A Nanobody Against Acyl Carrier Protein: Mutations at the Interface

The surface that the binder covers on this target is a mixed one. One stretch is the loop at the very start of the chain, with M1, S2, I3, K4 and T6. Beside it lies a helix offering Q8, G9, E12 and I13, and a second helical stretch supplies R48, E50, E51, V52 and F53, ending at G54. The site therefore has a greasy center of I3, I13, V52 and F53, acidic groups at E12, E50 and E51, basic groups at K4 and R48, and exposed backbone in the loop.

The target is an acyl carrier protein from Reyranella, perhaps one domain of it; proteins of this family carry growing acyl chains during fatty acid synthesis. Every structure and every outcome here is computed, and none comes from a binding measurement.

Target sequence: MSIKVTEQGVREIIAGVVERVCTDDLQASEDFYDFGFDSLDHAQILMRIEEVFGVLIAEDDLDDCRSIEAIIEYAARPVGQAC

The binder is a nanobody of 126 residues, numbered sequentially along the chain.

Starting binder sequence: QVQLQESGGGLVQAGGSLRLSCAASGGTSRIVVMAWFRQAPGKAREFAAGILLYGGQTDYEDSVKGRFTISRDNAKNTMYLQMNSLKPEDTAVYYCAAQLKPRGLHMDLPEDYDYWGKGTQVTVSS

Predicted starting complex, target first:
């Protein structure tokens, strides 16, 4: 069975990366920077997503992955598909 | 660094149930996947069940689907294997194992696991 990127999985990663703040109120569609994460938080979240789920996030696509929902949608698309 | 300790093995009659536990300690925040493997006498160690600790996705070997249930308790750093409807062919040493980084998108390859418990014997009599 393949490991899939799920909302609960992403939420658990975010909670582990930014332990200093409570993220229970982070909505799946909410932009990470609007919620209050900085660029280090964002980079660490995406690195951990790649490590845990085996997703490859291209450097040019990092700004497209700024919410839980965006990460899930990115992981579900075929390799090479334009946004 | 990571230490895994199995418990709950024993002797049970066919059709019976057992619940195995695996307590993890040391460096446990880095664990991504935990799994149960089993090794029958004279056979290779084979995958039984696995769980991704982020999101709770599970996978099972076909021969145990519907009979075995893997679960976890993150507060206690403990993984469980509920084994129902046991058969004599389930007799094996059951090993808990942990991955710190997945190798690909699967849980069932023993070479991908970084830490192993000592094993607990499960014997199913007819």
């Amino acid at each position: 069975m393949s490991i899939k990127v799920t909302e609960q999985g992403v939420r658990e990663i975010i909670a582990g990366v930014v332990e200093r703040v409570c993220t229970d109120d982070l909505q799946a569609s909410e932009d990470f920077y609007d919620f209050g994460f900085d660029s280090l938080d964002h980079a660490q979240i995406l690195m951990r997503i790649e490590e845990v789920f085996g997703v490859l996030i291209a450097e040019d696509d990092l700004d497209d992955c700024r919410s839980i929902e965006a990460i899930i949608e990115y992981a579900a698309r075929p390799v090479g598909q334009a946004c | 660094q990571v230490q895994l300790q199995e418990s709950g093995g024993g002797l049970v009659q066919a059709g019976g149930s057992l619940r195995l536990s695996c307590a993890a300690s040391g460096g446990t925040s880095r664990i991504v996947v935990m799994a149960w493997f089993r090794q029958a006498p004279g056979k290779a160690r084979e995958f039984a069940a696995g769980i991704l600790l982020y999101g709770g996705q599970t996978d099972y070997e076909d021969s145990v689907k519907g009979r075995f249930t893997i679960s976890r308790d993150n507060a206690k750093n403990t993984m469980y294997l509920q084994m129902n409807s046991l058969k004599p062919e389930d007799t094996a040493v059951y090993y808990c194992a942990a991955q710190l980084k997945p190798r690909g998108l699967h849980m069932d390859l023993p070479e991908d696991y970084d830490y192993w418990g000592k094993g607990t014997q499960v014997t199913v009599s007819s």

In the starting model, the binder's CDR2 does much of the work. Its L52 packs on I3 and F53 of the target, Y54 packs on E12, I13 and V52 and hydrogen-bonds to R48, and the backbone of G55 hydrogen-bonds to E12. Q57 packs on I3 and K4 and bonds to the backbone of K4, while D59 packs on M1. From CDR1, V32 packs on V52. From CDR3, P102 also packs on V52, and L105 pairs backbone to backbone with I3. Framework residue R72 forms a salt bridge with E12. This design is the first parent, and each trial is compared with the parent of the moment.

Trial 1. The mutation G55->L, in CDR2, is a poorer predicted binder, so the parent stays. In the parent, G55 has no side chain and meets the target through its backbone, which hydrogen-bonds to E12. The model offers no reliable placement for L55, so its own contacts cannot be read. A likely reason for the drop is size: leucine puts bulk where the parent has none.

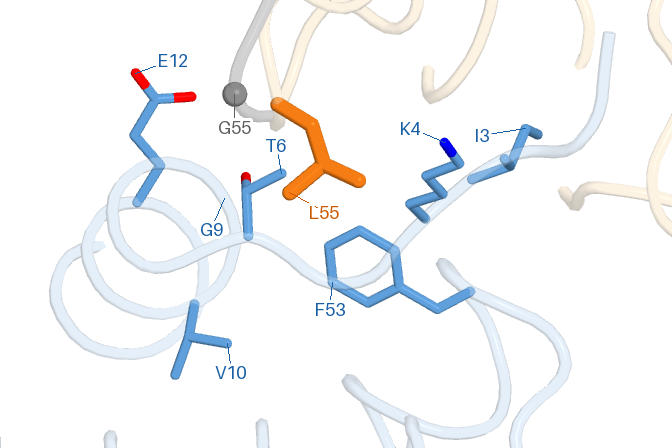
G55->L, with the old side chain in gray, the new one in orange, laid onto the parent's pose, and target residues I3, K4, T6, G9, V10, E12 and F53 in blue. These views use one predicted model apiece and draw its polar contacts as dashes; a bond that most other predictions lack is treated as absent in the text.

Trial 2. G55->D goes to the same position, and predicted affinity is lower; the parent is unchanged. The contact at stake is again the backbone hydrogen bond from G55 to the target's E12, and D55 cannot be placed with confidence. Aspartate is smaller than leucine but brings a negative charge close to an acidic residue, which may add repulsion to the cost of having a side chain here.

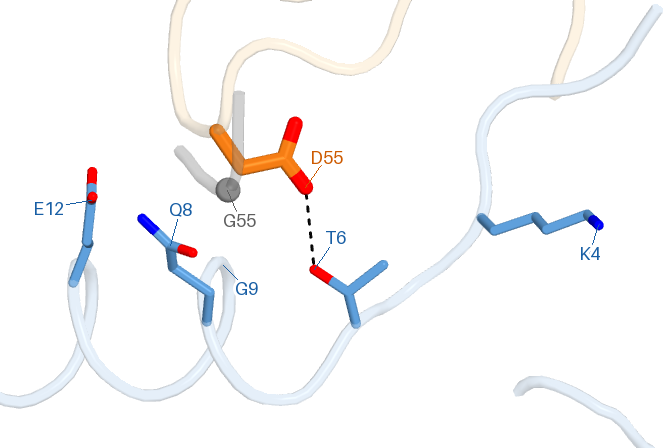
G55->D, with target residues K4, T6, Q8, G9 and E12 drawn.

Trial 3. In CDR3, the mutation K101->R leaves predicted binding about the same, and the parent is retained. K101 lies at the edge of the interface, making only slight contact with the target's E51, and R101 does likewise. Elsewhere the binder's S29 gains a backbone hydrogen bond to R48, with no visible benefit. Since both side chains are long and positively charged, a near-neutral swap is plausible beside an acidic residue.

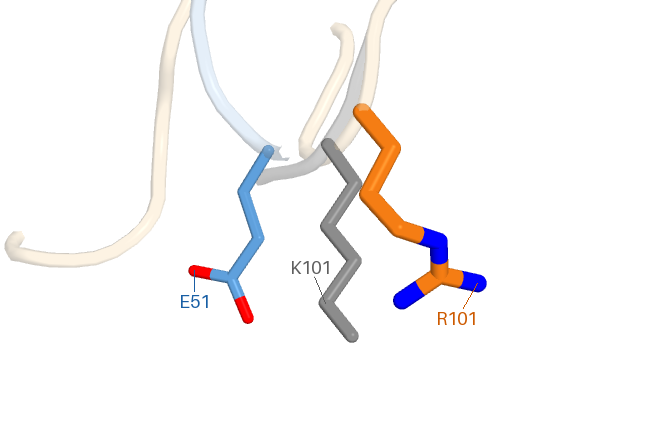
K101->R, with target residue E51 drawn.

Trial 4. Two mutations are made together, G55->H in CDR2 and L105->H in CDR3. Computed binding goes down, and the parent stands. G55 had its backbone hydrogen bond to E12, and L105 had its backbone pairing with I3 of the target; neither histidine has a dependable position in the model. The pair cannot show which change does the harm, though a side chain at 55 was also unfavorable in each of the single mutations above.

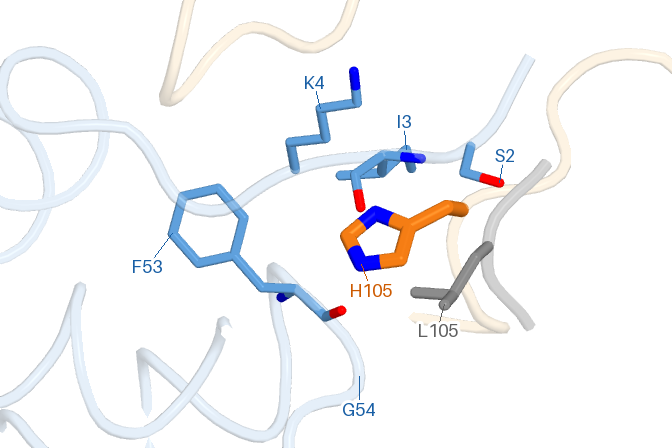
L105->H, laid onto the parent's pose, with target residues S2, I3, K4, F53 and G54 drawn.

Trial 5. This trial combines Y54->S in CDR2 with K101->Y in CDR3, and the result is a poorer predicted binder than the parent, which is kept. Y54 is a broad contact, packing on E12, I13 and V52 and hydrogen-bonding to R48, whereas K101 only grazes E51. Neither new residue is placed reliably. Serine is probably too small to cover what the tyrosine covers, but the loss of positive charge at 101 may also contribute, and the pair does not separate the two.

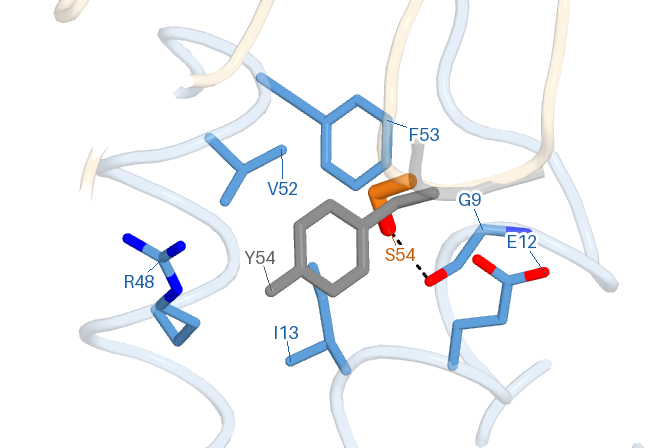
Y54->S, with target residues G9, E12, I13, R48, V52 and F53 drawn.

Trial 6. With R30->K, in CDR1, predicted binding is essentially unchanged, and the parent remains. R30 touches the target's R48 only lightly, and K30 does the same. The positive charge is preserved and so little contact is involved that a flat result is unsurprising.

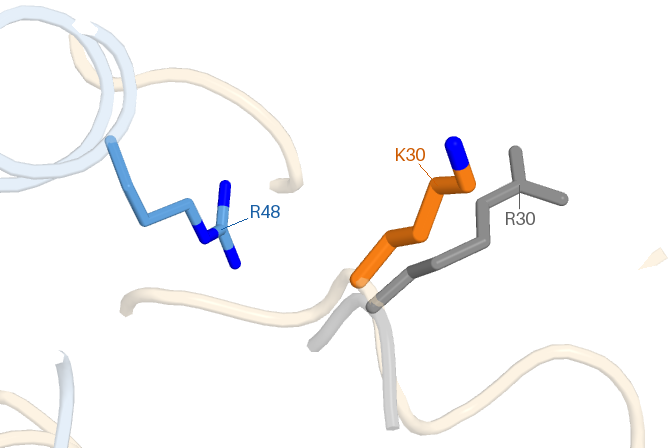
R30->K, with target residue R48 drawn.

Trial 7. G55->Q returns to the CDR2 glycine. Predicted affinity is lower, so the parent is not replaced. The backbone hydrogen bond to E12 is once more the contact in question, and the model does not settle on a position for Q55. Glutamine is uncharged and polar, unlike both leucine and aspartate, so the shared problem is more likely the presence of a side chain than any one chemical character.

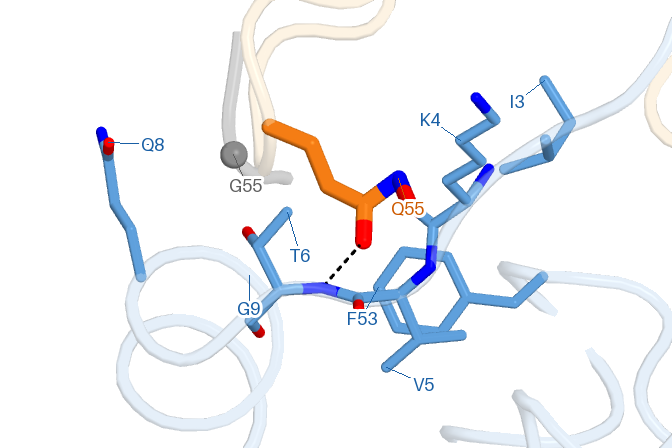
G55->Q, with target residues I3, K4, V5, T6, Q8, G9 and F53 drawn.

Trial 8. The mutation L105->Y, in CDR3, scarcely shifts computed binding, and the parent carries on. L105 pairs backbone to backbone with the target's I3. Y105 keeps that pairing, and its larger aromatic side chain also packs on F53 and G54 and hydrogen-bonds to the backbone of G54. The contacts do not explain why these additions bring no predicted gain.

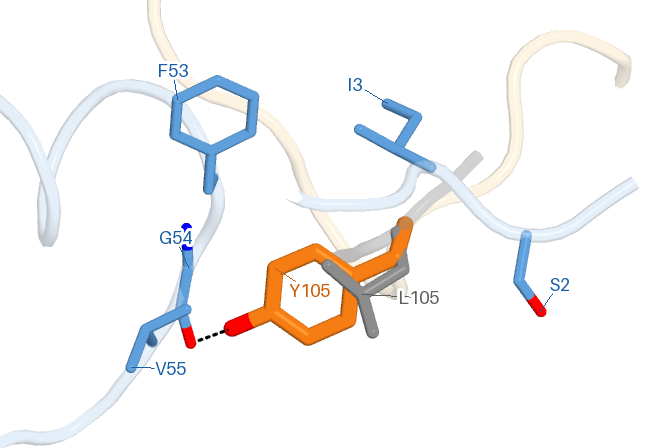
L105->Y, with target residues S2, I3, F53, G54 and V55 drawn.

Trial 9. I31->L in CDR1 and P102->Q in CDR3 are made together, and predicted binding is greatly improved. The double mutant becomes the new parent. I31 had no steady contact, and L31 only brushes R48. The change at 102 is larger: P102 packed on V52 alone, while Q102 packs on I3, V52 and F53 and forms a backbone pairing with E51. The binder's L52 also gains packing on V52. The wider contact of Q102 is a plausible source of the gain, but the two mutations are not tested apart.

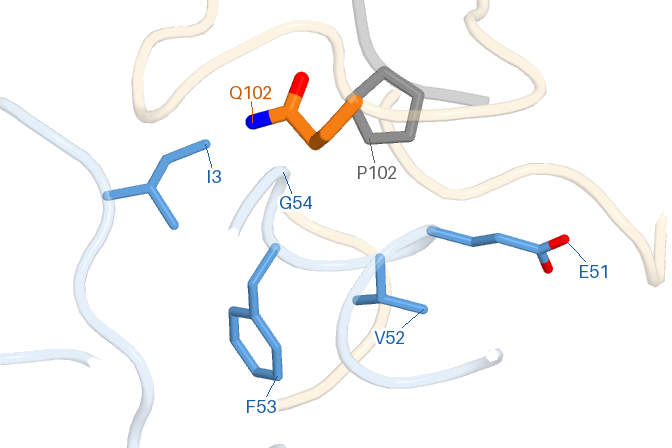
P102->Q, with target residues I3, E51, V52, F53 and G54 drawn.

Trial 10. On this parent, G55->A is combined with L105->Y. Predicted affinity is far lower, and the parent is kept. The contacts at risk are the backbone hydrogen bond from G55 to E12 and the backbone pairing of L105 with I3, and neither new residue is confidently placed. L105->Y alone was close to neutral on the earlier parent, which draws suspicion to the alanine, small as it is. That remains an inference, because the parent has changed and G55->A is not tested alone.

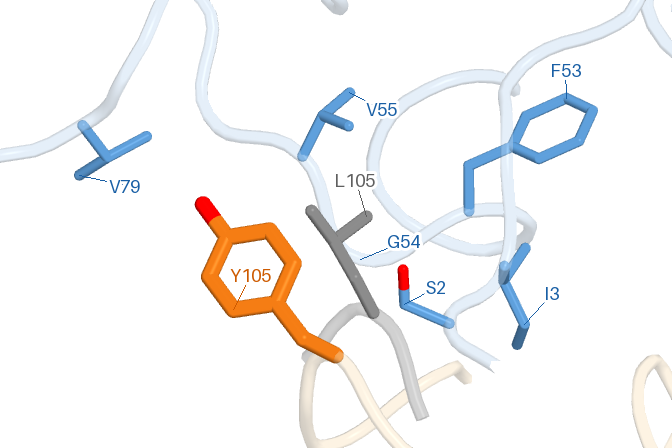
L105->Y, laid onto the parent's pose, with target residues S2, I3, F53, G54, V55 and V79 drawn.

Trial 11. Q57->W, in CDR2, is a much poorer predicted binder, and the parent stays in place. In the parent, the side chain of Q57 hydrogen-bonds to the backbone of K4 and packs on K4 and T6 of the target. W57 packs on S2, I3 and K4, so it is hardly short of contact, but the hydrogen bond is gone. Large aromatic bulk apparently does not make up for the lost polar contact.

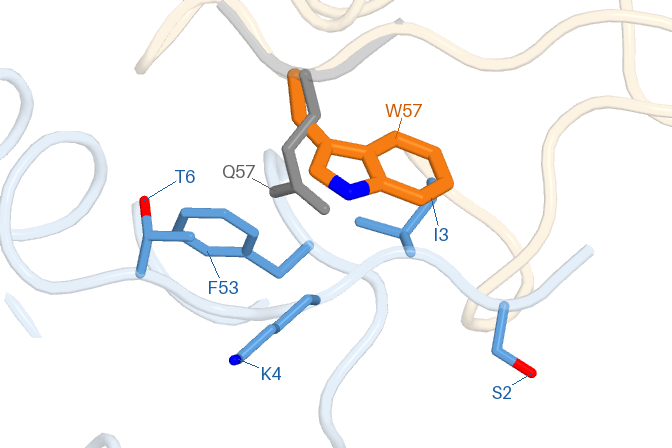
Q57->W, with target residues S2, I3, K4, T6 and F53 drawn.

Trial 12. The CDR2 mutation here is Y54->G, and computed binding goes down sharply; the parent is retained. Y54 packs on E12, I13 and V52 and hydrogen-bonds to R48, while G54 of the binder has no dependable placement. Glycine has no side chain with which to make any of those contacts, which is probably cause enough. This time the tyrosine is changed alone, so the loss can be assigned to this position.

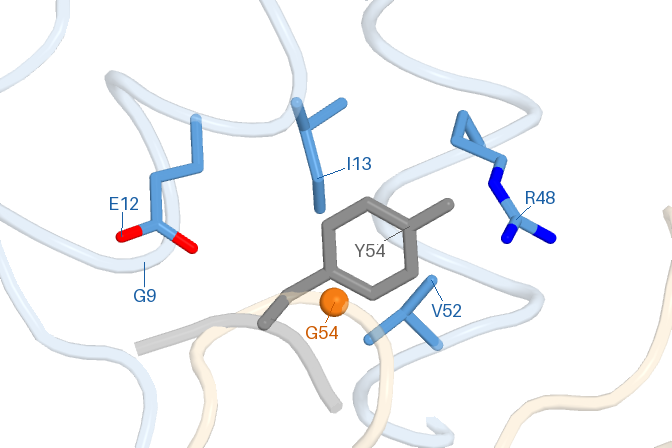
Y54->G, with target residues G9, E12, I13, R48 and V52 drawn.

Trial 13. Q57->S keeps a polar side chain in CDR2 but shortens it. Predicted binding is strongly reduced, and the parent does not change. The hydrogen bond to the backbone of K4 disappears, and S57 has only slight contact with K4 and T6. Q102 of the binder gains a hydrogen bond to the backbone of V52, which does not rescue the design. Serine is polar but probably too short to do glutamine's job.

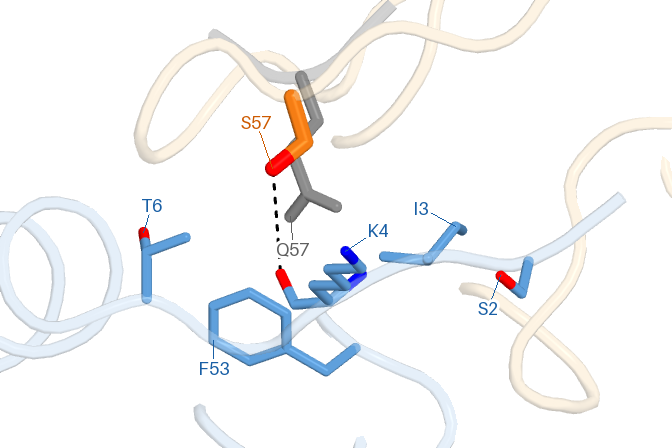
Q57->S, with target residues S2, I3, K4, T6 and F53 drawn.

Trial 14. G55->Y in CDR2 and Q102->L in CDR3 are introduced together, giving a far poorer predicted binder; the parent survives. The first replaces the glycine that bonds to E12 through its backbone. The second replaces a glutamine that packs on I3, V52 and F53 and pairs through its backbone with E51. Neither new residue is placed with confidence. Tyrosine adds great bulk at 55 and leucine removes polarity at 102, but the share of each in the loss is unknown.

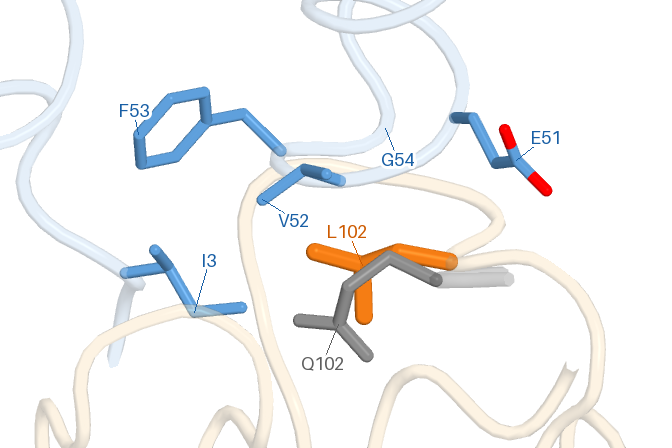
Q102->L, with target residues I3, E51, V52, F53 and G54 drawn.

Trial 15. With L105->P, in CDR3, predicted affinity is higher, and this design becomes the parent. P105 keeps the backbone pairing with the target's I3 and adds packing on S2, while Q102 of the binder loses its packing on I3. One contact is gained and one lost, so the contacts do not clearly account for the improvement.

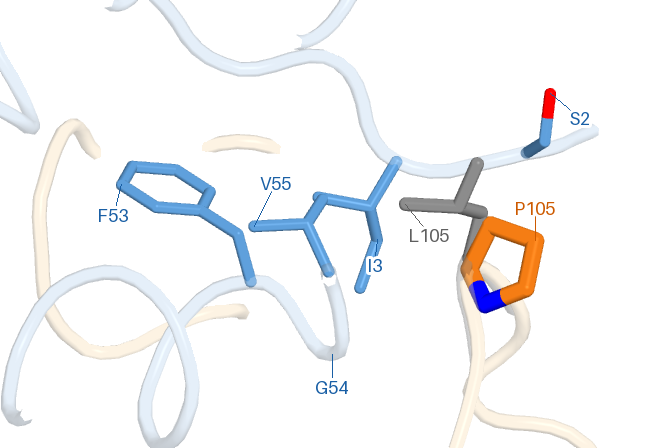
L105->P, with target residues S2, I3, F53, G54 and V55 drawn.

Trial 16. D108->N, also in CDR3, gives about the same predicted binding, and the parent holds. Neither D108 nor N108 has a steady contact with the target, so removing the negative charge there may simply matter little. The model does show R72 in a salt bridge with E12 and Q102 packing on I3, but no clear gain accompanies them.

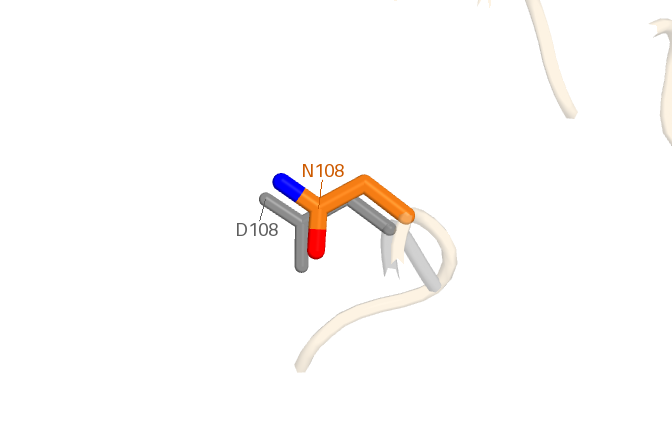
D108->N, with no target residue close enough to be drawn.

Trial 17. The mutation R30->H, in CDR1, makes little difference to computed binding, and the parent is kept. R30 now packs on the target's R48, a neighbor of like charge, and forms a salt bridge with E51. H30 only skims R48. Losing the salt bridge might be expected to hurt, but there is less positive charge beside R48, and elsewhere R72 bonds to E12 and Q102 packs on I3. These effects may offset one another.

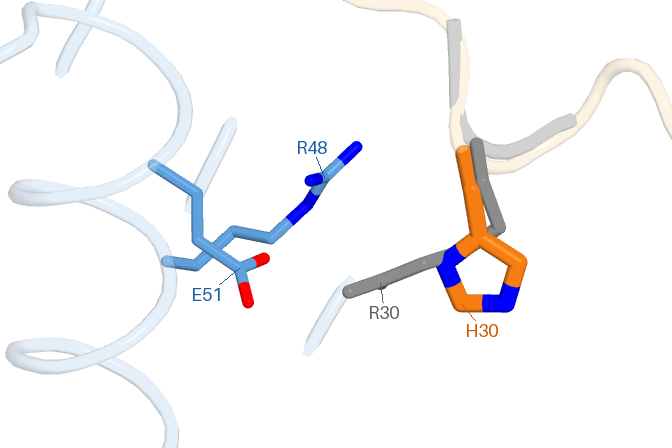
R30->H, with target residues R48 and E51 drawn.

Trial 18. D59->E, in CDR2, is a better predicted binder, and it replaces the parent. Locally the contact thins: D59 packed on M1 and hydrogen-bonded to its backbone, whereas E59 meets M1 only slightly. The gains are in CDR3, where Q102 now packs on I3 and G54, though no longer on V52, and H106 packs on M1. Glutamate keeps the negative charge on a longer side chain, and the benefit may come through this rearrangement rather than from E59 itself.

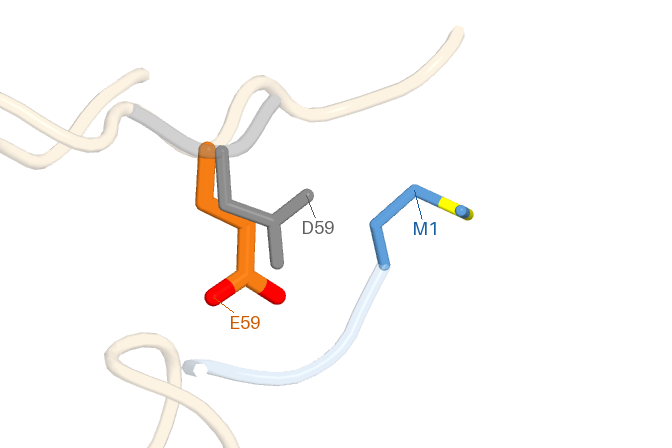
D59->E, with target residue M1 drawn.

Trial 19. L53->D, in CDR2, lowers predicted affinity by a large margin, so the parent stands. L53 and D53 each make only marginal contact with the target's E12, and the binder's R30 loses its packing on R48. The likeliest reason is charge, since aspartate sets a negative group near an acidic residue.

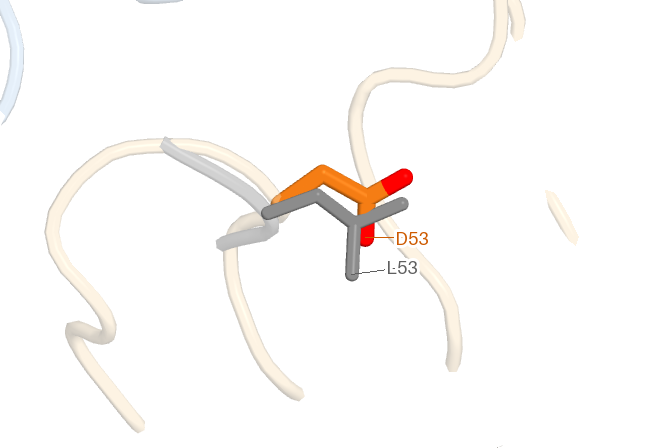
L53->D, with no target residue close enough to be drawn.

The best design overall is the one reached with D59->E. It carries I31->L, D59->E, P102->Q and L105->P, and it is predicted to bind far better than the starting design.

Final binder sequence: QVQLQESGGGLVQAGGSLRLSCAASGGTSRLVVMAWFRQAPGKAREFAAGILLYGGQTEYEDSVKGRFTISRDNAKNTMYLQMNSLKPEDTAVYYCAAQLKQRGPHMDLPEDYDYWGKGTQVTVSS

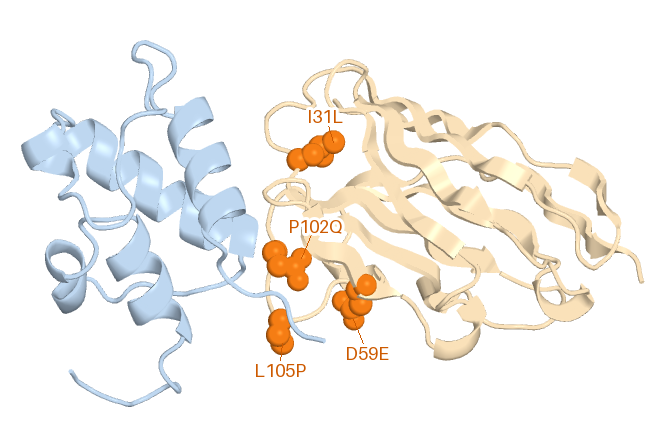
The whole final complex, with the target in pale blue, the binder in pale orange, and the side chains that differ from the start as orange spheres.

What this target wants from a binder, as far as the predictions go, is a precise CDR2 supported by a CDR3 that follows the backbone of the target. Position 54 favors a large aromatic side chain that can pack on E12, I13 and V52 and also bond to R48; glycine there is predicted to be very costly, and serine fell short in a pair. Position 55 favors glycine. Leucine, aspartate and glutamine each lowered predicted binding alone, and histidine, alanine and tyrosine did so in company with other mutations. Position 57 favors glutamine, long and polar enough to bond to the backbone of K4, where neither bulky tryptophan nor short serine served. Position 53 should not carry a negative charge near E12.

In CDR3, the predictions favor glutamine at 102, reaching I3, F53 and G54 while its backbone pairs with E51, although its gain arrived together with I31->L. Proline is favored at 105, where tyrosine alone was merely tolerated. At 59, glutamate is preferred to aspartate, perhaps for indirect reasons. Positions 30, 101 and 108 look more forgiving of the single changes tried. V32 and L52, never varied here, supply greasy contacts to V52 and its neighbors and seem sensible to keep. Above all, the predictions warn against filling the space at 55, trimming the tyrosine at 54, or counting new contacts as gains in themselves.